# A nanobody against peptidyl-tRNA hydrolase

The target is peptidyl-tRNA hydrolase from Delphacidae, or possibly one domain of it: MDYPWIIKQLALAAVGTIVGYAIGKLAKKTLKNNEEKKQDGEQIDCHIALMINSSLKMGKGKVAAQCGHSVVALMKQTRKVSPHLYEACARGACRMQLYAVDSSDDFKRLKVAANQLSLTNYVVADAGRTQIASGSLTVLGVGPASADVIKQIVAGLPTYK

The starting binder is a 126-residue nanobody: QVQLQESGGGLVQAGGSLTLSCAVSGLTLSVLLVGWFRQAPGKEREFVAAILVTLGRTYYTDSVKGRFTISRDNAKNTVFLQMNSLKPEDTAVYYCAAATEFDKDKVGILGFYDYWGQGTQVTVSS

Predicted structure:
């Protein structure tokens, strides 16, 4: 399997769709107004917050993997309890934002707050295969939920760089 | 709607202590910031202290730092203002306020707060 060729073809298809695929996608987008008369990205109140335990000083690749674990777990829960939000996330309409939490006490407070708000949430614990201590709590994922509810959790947190 | 009810005001001698309470009820999920303001006779209402609900970060005006402590009891939706080393110039009506937004540069701005209590009188005698 020649993956670089496939990725090149997808990139060229994206460039080449300015006329061809954009017209086909535009026809589907015109027809999509049948089932969704919405502003781009603004009609769905679907937000996920990922709180990263920056006190662990994880490298970017580790952070990305831990965030991935959190999102998968959130989607498994969301499929059961909020199928419309699950579908929004599956098509990329859910907005995700990463936040930094530099205190273990704040991390625990945020988990408690998410539970008190009955928010779909998941805490990733590291399996000990990296340079941080086994069982360390690395990422708290919250949502999908409305922006107003997510704000209750994330107000005052800086974004993760 | 958010409702705020202050209590704990009264008369106290200079150097004494008093604890104010603010009970927050109604649509409490929307409240991100709870603050205390005060208004002395003939003066404009001024900022005293505020607390960011979820993280518990606190903010104080300079004249009360080290003497006043704001805190919260999450289980009871109650915010407290512990006032120690009270001075006659602390005499005022104390108001609890709540905001549905957070901006660290606006915690002392009256217009930033959406809901207000009725106020409780604190009188500090010489």
């Amino acid at each position: 399997m020649d993956y670089p060729w496939i990725i090149k073809q997808l990139a060229l298809a994206a460039v080449g769709t300015i006329v061809g695929y954009a017209i086909g996608k535009l026809a589907k987008k015109t027809l999509k107004n049948n089932e969704e008369k919405k502003q781009d990205g603004e009609q769905i109140d679907c937000h996920i917050a990922l709180m990263i335990n920056s006190s662990l000083k994880m490298g970017k690749g580790k952070v990305a993997a831990q965030c991935g674990h959190s999102v998968v777990a959130l989607m498994k829960q969301t499929r059961k309890v909020s199928p419309h939000l699950y579908e929004a996330c599956a098509r990329g309409a859910c907005r995700m934002q990463l936040y930094a939490v530099d205190s273990s006490d704040d991390f625990k407070r945020l988990k408690v707050a998410a539970n008190q708000l009955s928010l779909t949430n998941y805490v990733v614990a590291d399996a000990g295969r990296t340079q941080i201590a086994s069982g360390s709590l690395t990422v708290l994922g919250v949502g999908p939920a409305s922006a107003d509810v997510i704000k209750q959790i994330v107000a005052g947190l800086p974004t993760y760089k | 709607q958010v409702q705020l009810q202050e209590s704990g005001g009264g008369l106290v001698q200079a150097g004494g202590s008093l604890t104010l309470s603010c009970a927050v009820s109604g649509l409490t999920l929307s409240v991100l910031l709870v603050g205390w303001f005060r208004q002395a006779p003939g003066k404009e209402r001024e900022f005293v202290a505020a607390i960011l609900v979820t993280l518990g970060r606190t903010y104080y005006t300079d004249s009360v730092k080290g003497r006043f402590t704001i805190s919260r009891d999450n289980a009871k939706n109650t915010v407290f203002l512990q006032m120690n080393s009270l001075k006659p110039e602390d005499t005022a009506v104390y108001y609890c306020a709540a905001a549905t937004e957070f901006d660290k540069d606006k915690v002392g701005i009256l217009g930033f707060y959406d809901y207000w209590g009725q106020g409780t009188q604190v009188t500090v005698s010489s």

The site comprises two helical stretches of the target, Asp106 to Leu117 and Asp148 to Ile153, and a loop bearing Ala155, Gly156 and Leu157. At the outset, the nanobody's CDR1 lies against Leu117, Lys151, Gln152 and Ala155, while CDR2 reaches from the loop to both helices. CDR3 meets the loop and forms a salt bridge with target Lys151.

All structures are predictions, and each effect on binding is assessed from the computed interface, without measurement. Each trial mutates the incumbent, the best design so far. Numbering is sequential along each chain and follows no antibody scheme.

## Trial 1: Leu32Val/Thr54Ile/Leu110Glu

This triple mutant outperforms the starting design in silico and becomes the incumbent. In CDR1, Val32 keeps leucine's contacts with target Lys151, Gln152 and Ala155. In CDR2, Ile54 exchanges a hydrogen bond to the Gln152 backbone for packing against target Ala113, Gln152 and Ile153. Binder position 110, in CDR3, makes no lasting contact either way.

Nearby, a backbone hydrogen bond to Gln152 passes from binder Leu29 to Thr28, Leu29 settles against target Val149, and binder Thr100 gains a backbone bond to Lys151. Closer seating may explain the gain, but no single mutation can be credited.

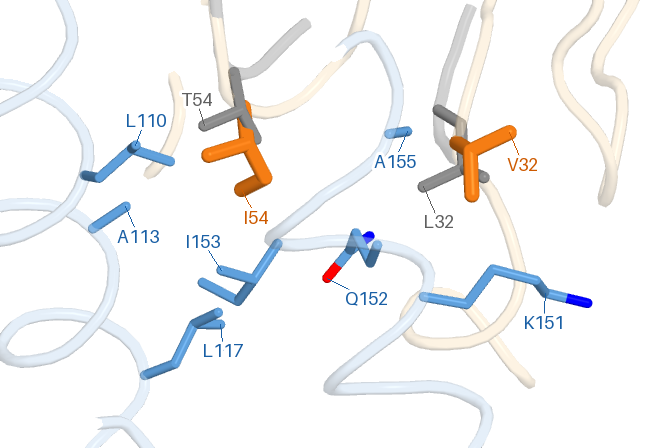
Thr54Ile and Leu32Val, with old side chains in gray and new ones in orange, beside target Ala113, Lys151, Gln152, Ile153 and Ala155 in blue. Here and below, any dashes link polar atoms that lie close in one sampled model; a bond that most other predictions lack is treated as absent in the text.

## Trial 2: Arg57Asn

Arg57Asn, in CDR2, scores below the incumbent. Arginine forms a salt bridge with target Asp106 and a hydrogen bond to the backbone of target Gly156. Asparagine keeps neither, presumably because it lacks both the charge and the reach.

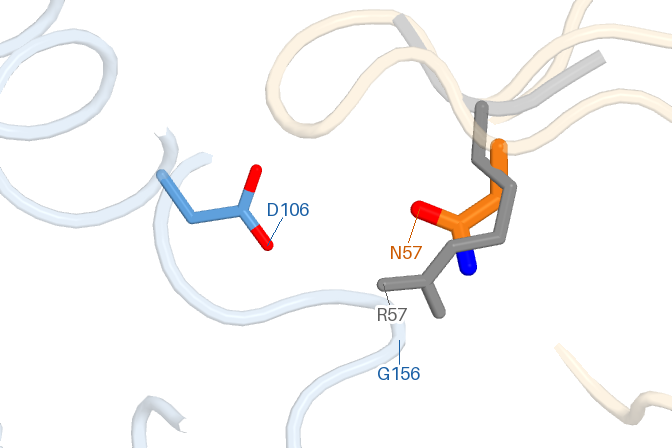
Arg57Asn with target Asp106 and Gly156.

## Trial 3: Leu52Ser

The CDR2 mutation Leu52Ser is predicted to be severely damaging. Leucine rests against target Ala155, whereas the serine variant cannot be placed reliably on the target. A small polar side chain probably leaves the alanine's methyl group without a hydrophobic partner.

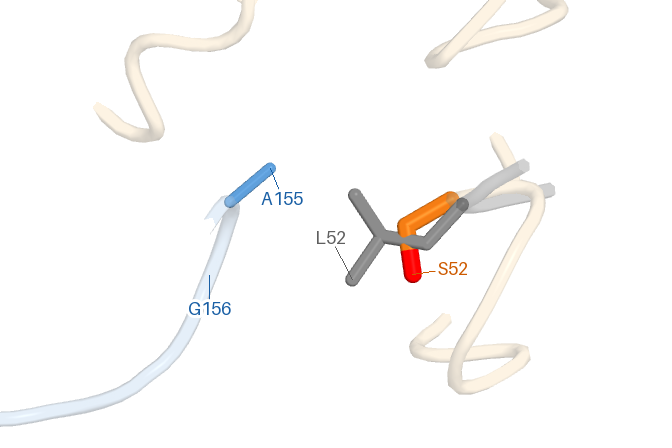
Leu52Ser with target Ala155 and Gly156.

## Trial 4: Val32Met

With Val32Met, the design underperforms in silico. Methionine still meets target Lys151 and Gln152 but loses Ala155. The binder also gives up the backbone hydrogen bonds of Thr28 and Thr100 and the packing of Leu29 against target Val149, suggesting that the longer side chain displaces its neighbors.

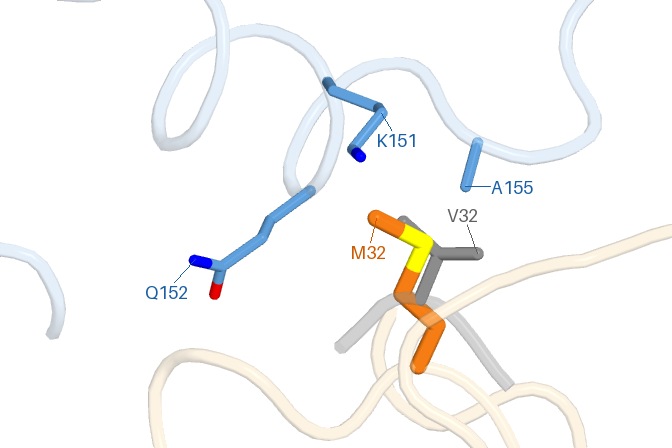
Val32Met with target Lys151, Gln152 and Ala155.

## Trial 5: Leu52Tyr

Leu52Tyr scores far below the incumbent. No dependable binding mode emerges once the leucine against target Ala155 is replaced. Tyrosine may be too bulky or too polar here; taken with serine, it suggests a need for a moderately sized aliphatic group.

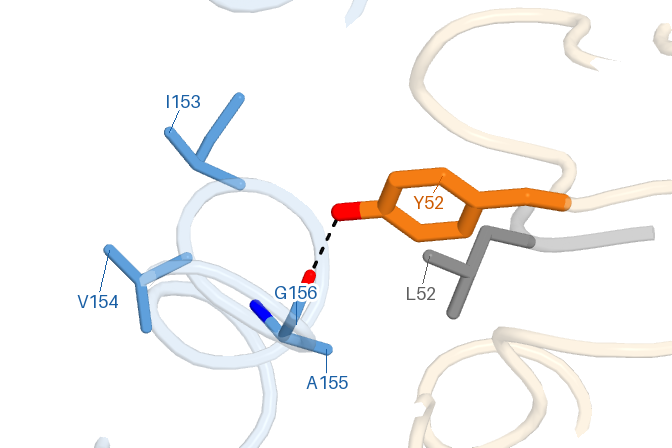
Leu52Tyr with target Ile153, Val154, Ala155 and Gly156.

## Trial 6: Thr28Ser/Leu29Ala/Leu52Phe

This combination is predicted to be highly damaging. The original residues supply a backbone hydrogen bond to target Gln152 and packing against Val149 and Ala155, respectively, but the variant's placement is uncertain. Either a loss of nonpolar surface in CDR1 or the ring at binder position 52 could be responsible.

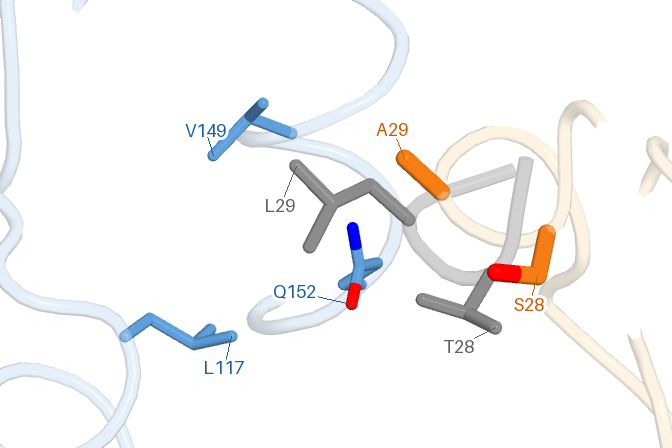
Leu29Ala and Thr28Ser with target Leu117, Val149 and Gln152.

## Trial 7: Leu29Pro/Leu52Phe/Phe102Val

These mutations, one in each CDR, together underperform badly in silico. They replace the side chains covering target Val149, Ala155 and Gly156, and no credible complex results. Proline may distort CDR1 and valine offers less surface than binder Phe102, but neither effect can be separated from that of Leu52Phe.

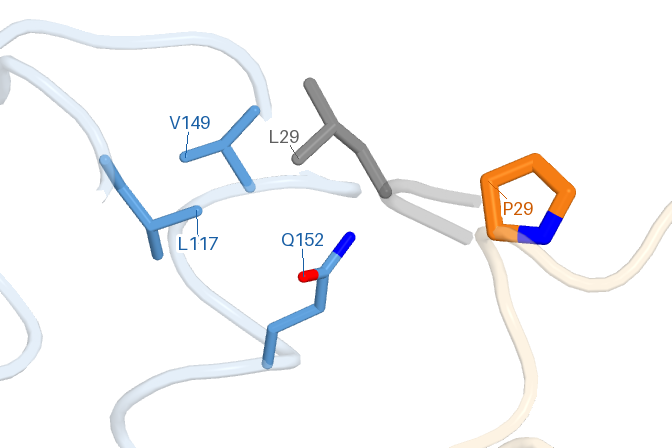
Leu29Pro with target Leu117, Val149 and Gln152.

## Trial 8: Leu52Ala/Leu55Thr/Glu101Asp

The variant scores far below the incumbent. All three mutations shorten a contacting side chain: Leu52 on target Ala155, Leu55 of CDR2 on target Asp106, Leu110, Gly156 and Leu157, and Glu101 of CDR3 in its salt bridge with target Lys151. Lost packing and reach are plausible causes, though the modelled complex is too uncertain to show them.

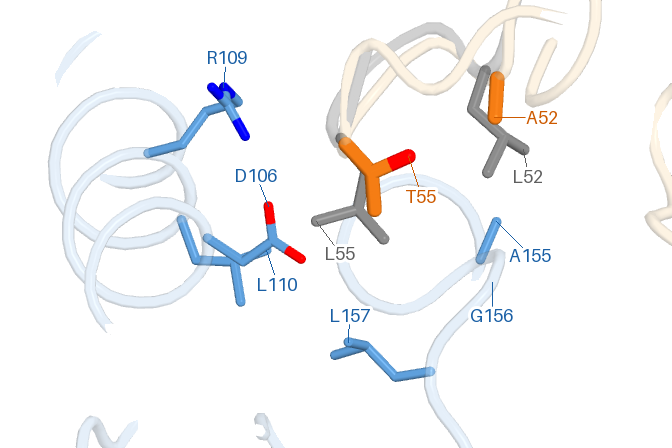
Leu55Thr and Leu52Ala, laid onto the earlier design's pose, with target Asp106, Leu110, Ala155 and Leu157.

## Trial 9: Ser30Arg

Ser30Arg, in CDR1, is predicted to be advantageous and is carried forward. Serine only grazes target Asp148, while the longer arginine lies against it. Their opposite charges may help, although no salt bridge is modelled.

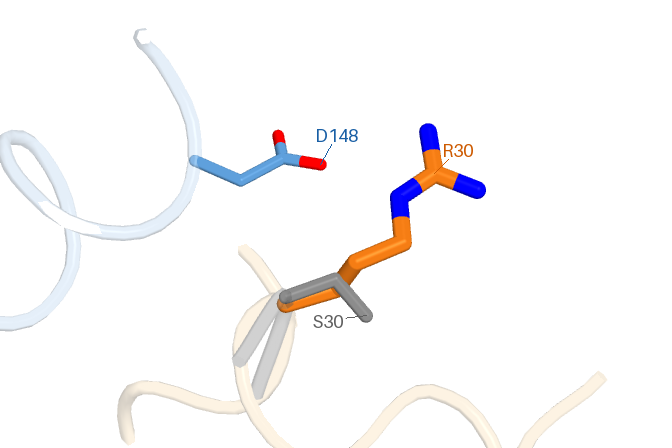
Ser30Arg with target Asp148.

## Trial 10: Val32Ile/Val53Leu

This pair scores below the new incumbent. Ile32 retains valine's three target partners, but Leu53 in CDR2 loses the contact that Val53 makes with target Gln152. That loss is a possible cause, though neither mutation is tested alone.

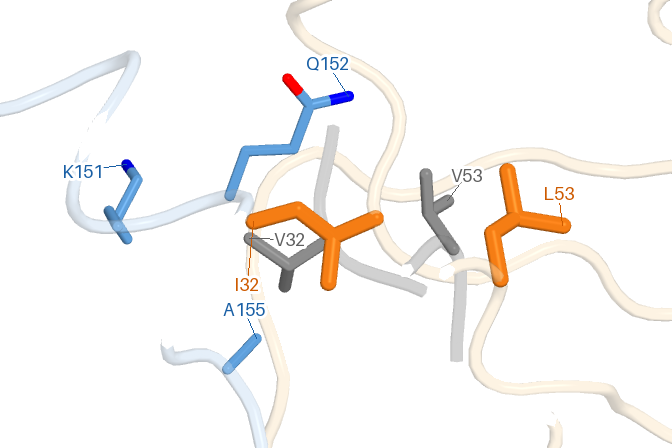
Val32Ile and Val53Leu with target Lys151, Gln152 and Ala155.

## Trial 11: Val31Ala/Ile54Val/Leu55Val

In silico, this triple mutant underperforms by a wide margin. In the incumbent, Val31 of CDR1 makes a backbone hydrogen bond to target Gln152, Ile54 packs against both helices, and Leu55 adds a backbone bond to target Arg109 to its packing. The variant has no reliable pose, perhaps because trimming all three removes too much nonpolar surface.

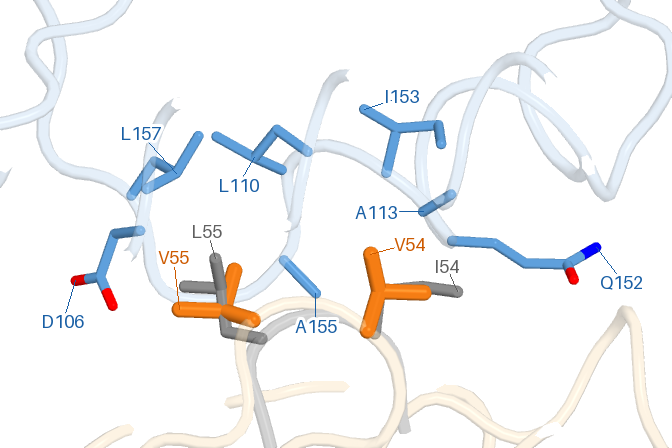
Leu55Val and Ile54Val with target Leu110, Ala113, Gln152, Ile153 and Leu157.

## Trial 12: Leu29Asn/Val32Ile/Ile54His

Together these mutations are predicted to be strongly damaging. Asn29 replaces a lightly touching leucine and makes a backbone hydrogen bond to target Gln152. His54 also bonds to Gln152, and trades target Ile153 for Leu117. However, Ile32 loses target Ala155, and binder Thr28 and Val31 lose their backbone bonds to Gln152. The new hydrogen bonds apparently do not make up for the disturbed CDR1.

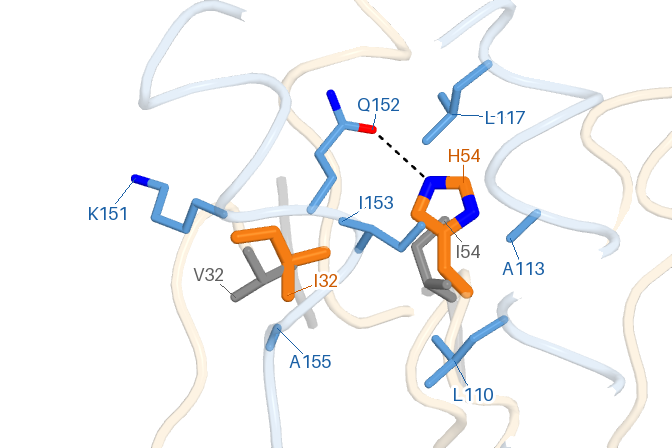
Ile54His and Val32Ile with target Ala113, Leu117, Gln152, Ile153 and Ala155.

## Trial 13: Val32Leu/Leu52Phe

The double mutant scores far below the incumbent. Both mutations enlarge residues that meet target Ala155, and no trustworthy pose is found. Crowding is a reasonable inference, with Phe52 the stronger suspect because the starting design docks with Leu32.

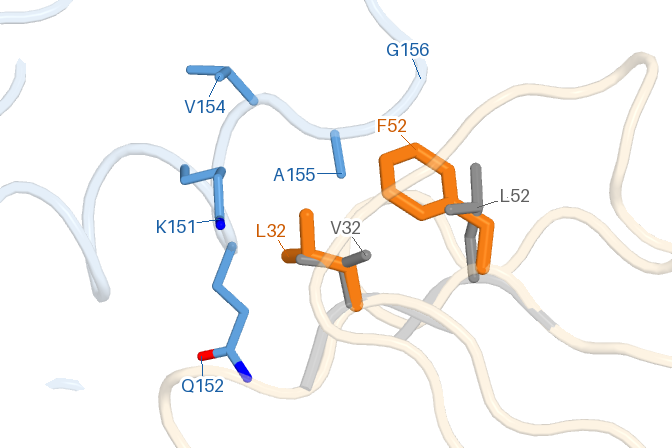
Val32Leu and Leu52Phe, laid onto the earlier design's pose, with target Lys151, Gln152 and Ala155.

## Trial 14: Leu52Val/Ile54Gln

This pair outperforms the incumbent in silico and takes its place. Val52 preserves the aliphatic contact with target Ala155. Gln54 keeps isoleucine's packing against target Ala113, Gln152 and Ile153 and adds a hydrogen bond to Gln152. Glutamine's methylene groups and terminal amide seem suited to this mixed surface, though valine may share in the gain.

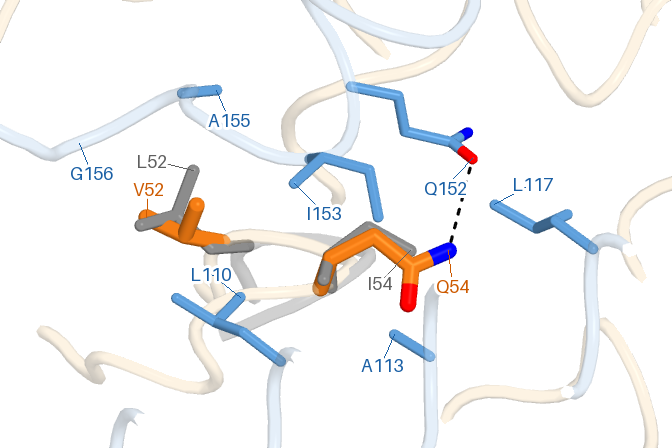
Ile54Gln and Leu52Val with target Ala113, Gln152, Ile153 and Ala155.

## Trial 15: Arg30Ser/Val32Leu/Gln54Val

The prediction for this set is severely damaging. Val54 keeps only target Ala113, losing Ile153 and Gln152. Binder position 30 swaps a now marginal contact with target Asp148 for an equally faint one with Gln152, and Leu32 keeps valine's partners. Although binder Phe102 gains packing against Ala155, Thr28, Val31 and Val53 all lose their hold on target Gln152, which probably matters more.

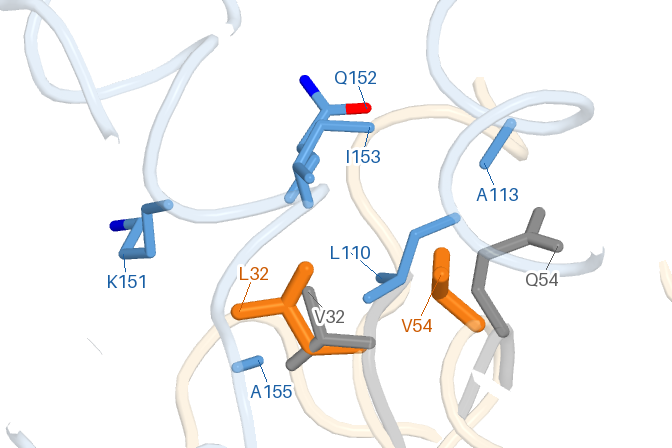
Gln54Val and Val32Leu, with the old binder laid onto the new pose, beside target Ala113, Gln152 and Ile153.

## Trial 16: Val32Leu/Gln54Ile

This variant underperforms heavily in silico. Ile54 lacks the hydrogen bond to target Gln152 and the packing against Ile153. Leu32 keeps valine's partners, yet binder Thr28, Val31 and Val53 again lose their Gln152 contacts. Because those contacts coexist with Ile54 in an earlier incumbent, the larger Leu32 may be shifting the loops.

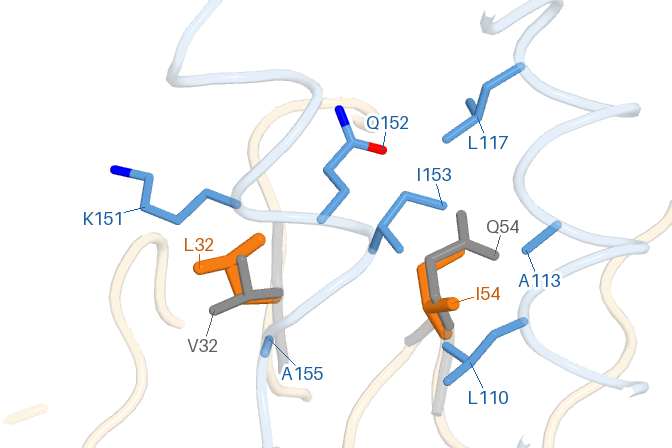
Gln54Ile and Val32Leu with target Ala113, Lys151, Gln152 and Ile153.

## Trial 17: Val52Phe/Gly56Asn/Glu101Asp

This combination scores far below the incumbent. It places a ring at the position facing target Ala155, replaces a flexible CDR2 glycine that brushes target Arg109, and shortens the partner of target Lys151. The pose is too uncertain to apportion blame, as in every variant carrying Phe52.

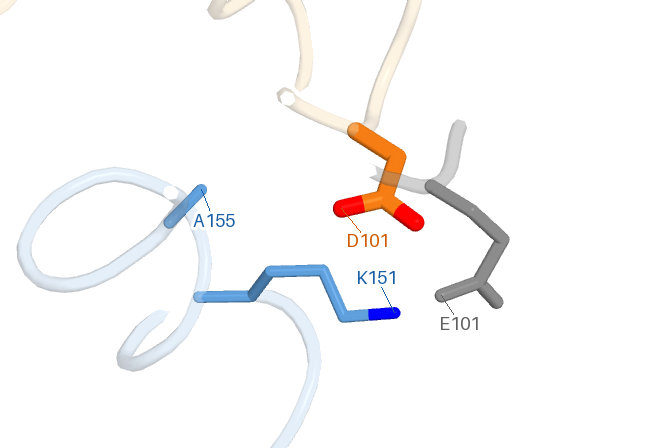
Glu101Asp with target Lys151 and Ala155.

## The final design

The best design comes from trial 14 and scores far above the start. It carries Ser30Arg/Leu32Val/Leu52Val/Thr54Gln/Leu110Glu, and its interface is predicted with confidence.

Its sequence is: QVQLQESGGGLVQAGGSLTLSCAVSGLTLRVVLVGWFRQAPGKEREFVAAIVVQLGRTYYTDSVKGRFTISRDNAKNTVFLQMNSLKPEDTAVYYCAAATEFDKDKVGIEGFYDYWGQGTQVTVSS

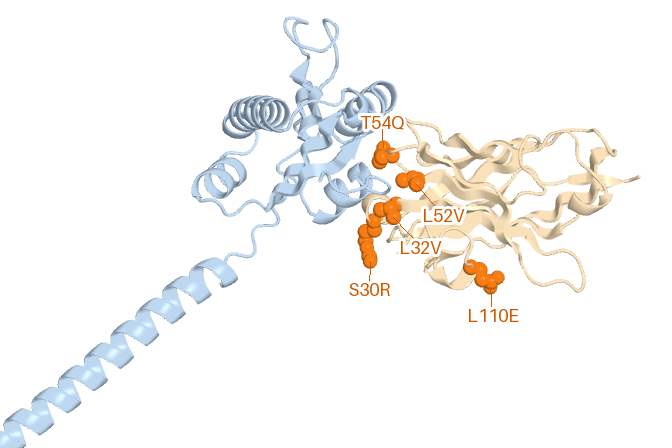
The final complex, with the target in pale blue, the binder in pale orange and side chains that differ from the start as orange spheres.

## What the target asks of a binder

The predictions favor a binder that surrounds target Gln152, with backbone hydrogen bonds from Thr28 and Val31, compact valines at 32 and 53, and a glutamine at 54 that both packs and hydrogen bonds. Binder position 52 is best served by valine or leucine against target Ala155.

Around this center, the favored design keeps hydrophobic Leu29 on target Val149, Leu55 between helix and loop, and Phe102 on target Gly156, while Glu101 and the Thr100 backbone engage target Lys151. None of these is tested singly. Arginine is preferred to serine at binder position 30 and to asparagine at 57, each near a target aspartate, although neither is a firm contact in the final model.

The predictions disfavor very small, polar or aromatic residues at 52, side chains larger than valine at 32, and trimming several contacts at once, though much of this evidence comes from combined mutations. They also argue against new contacts gained at the expense of the Thr28 and Val31 backbone bonds to target Gln152.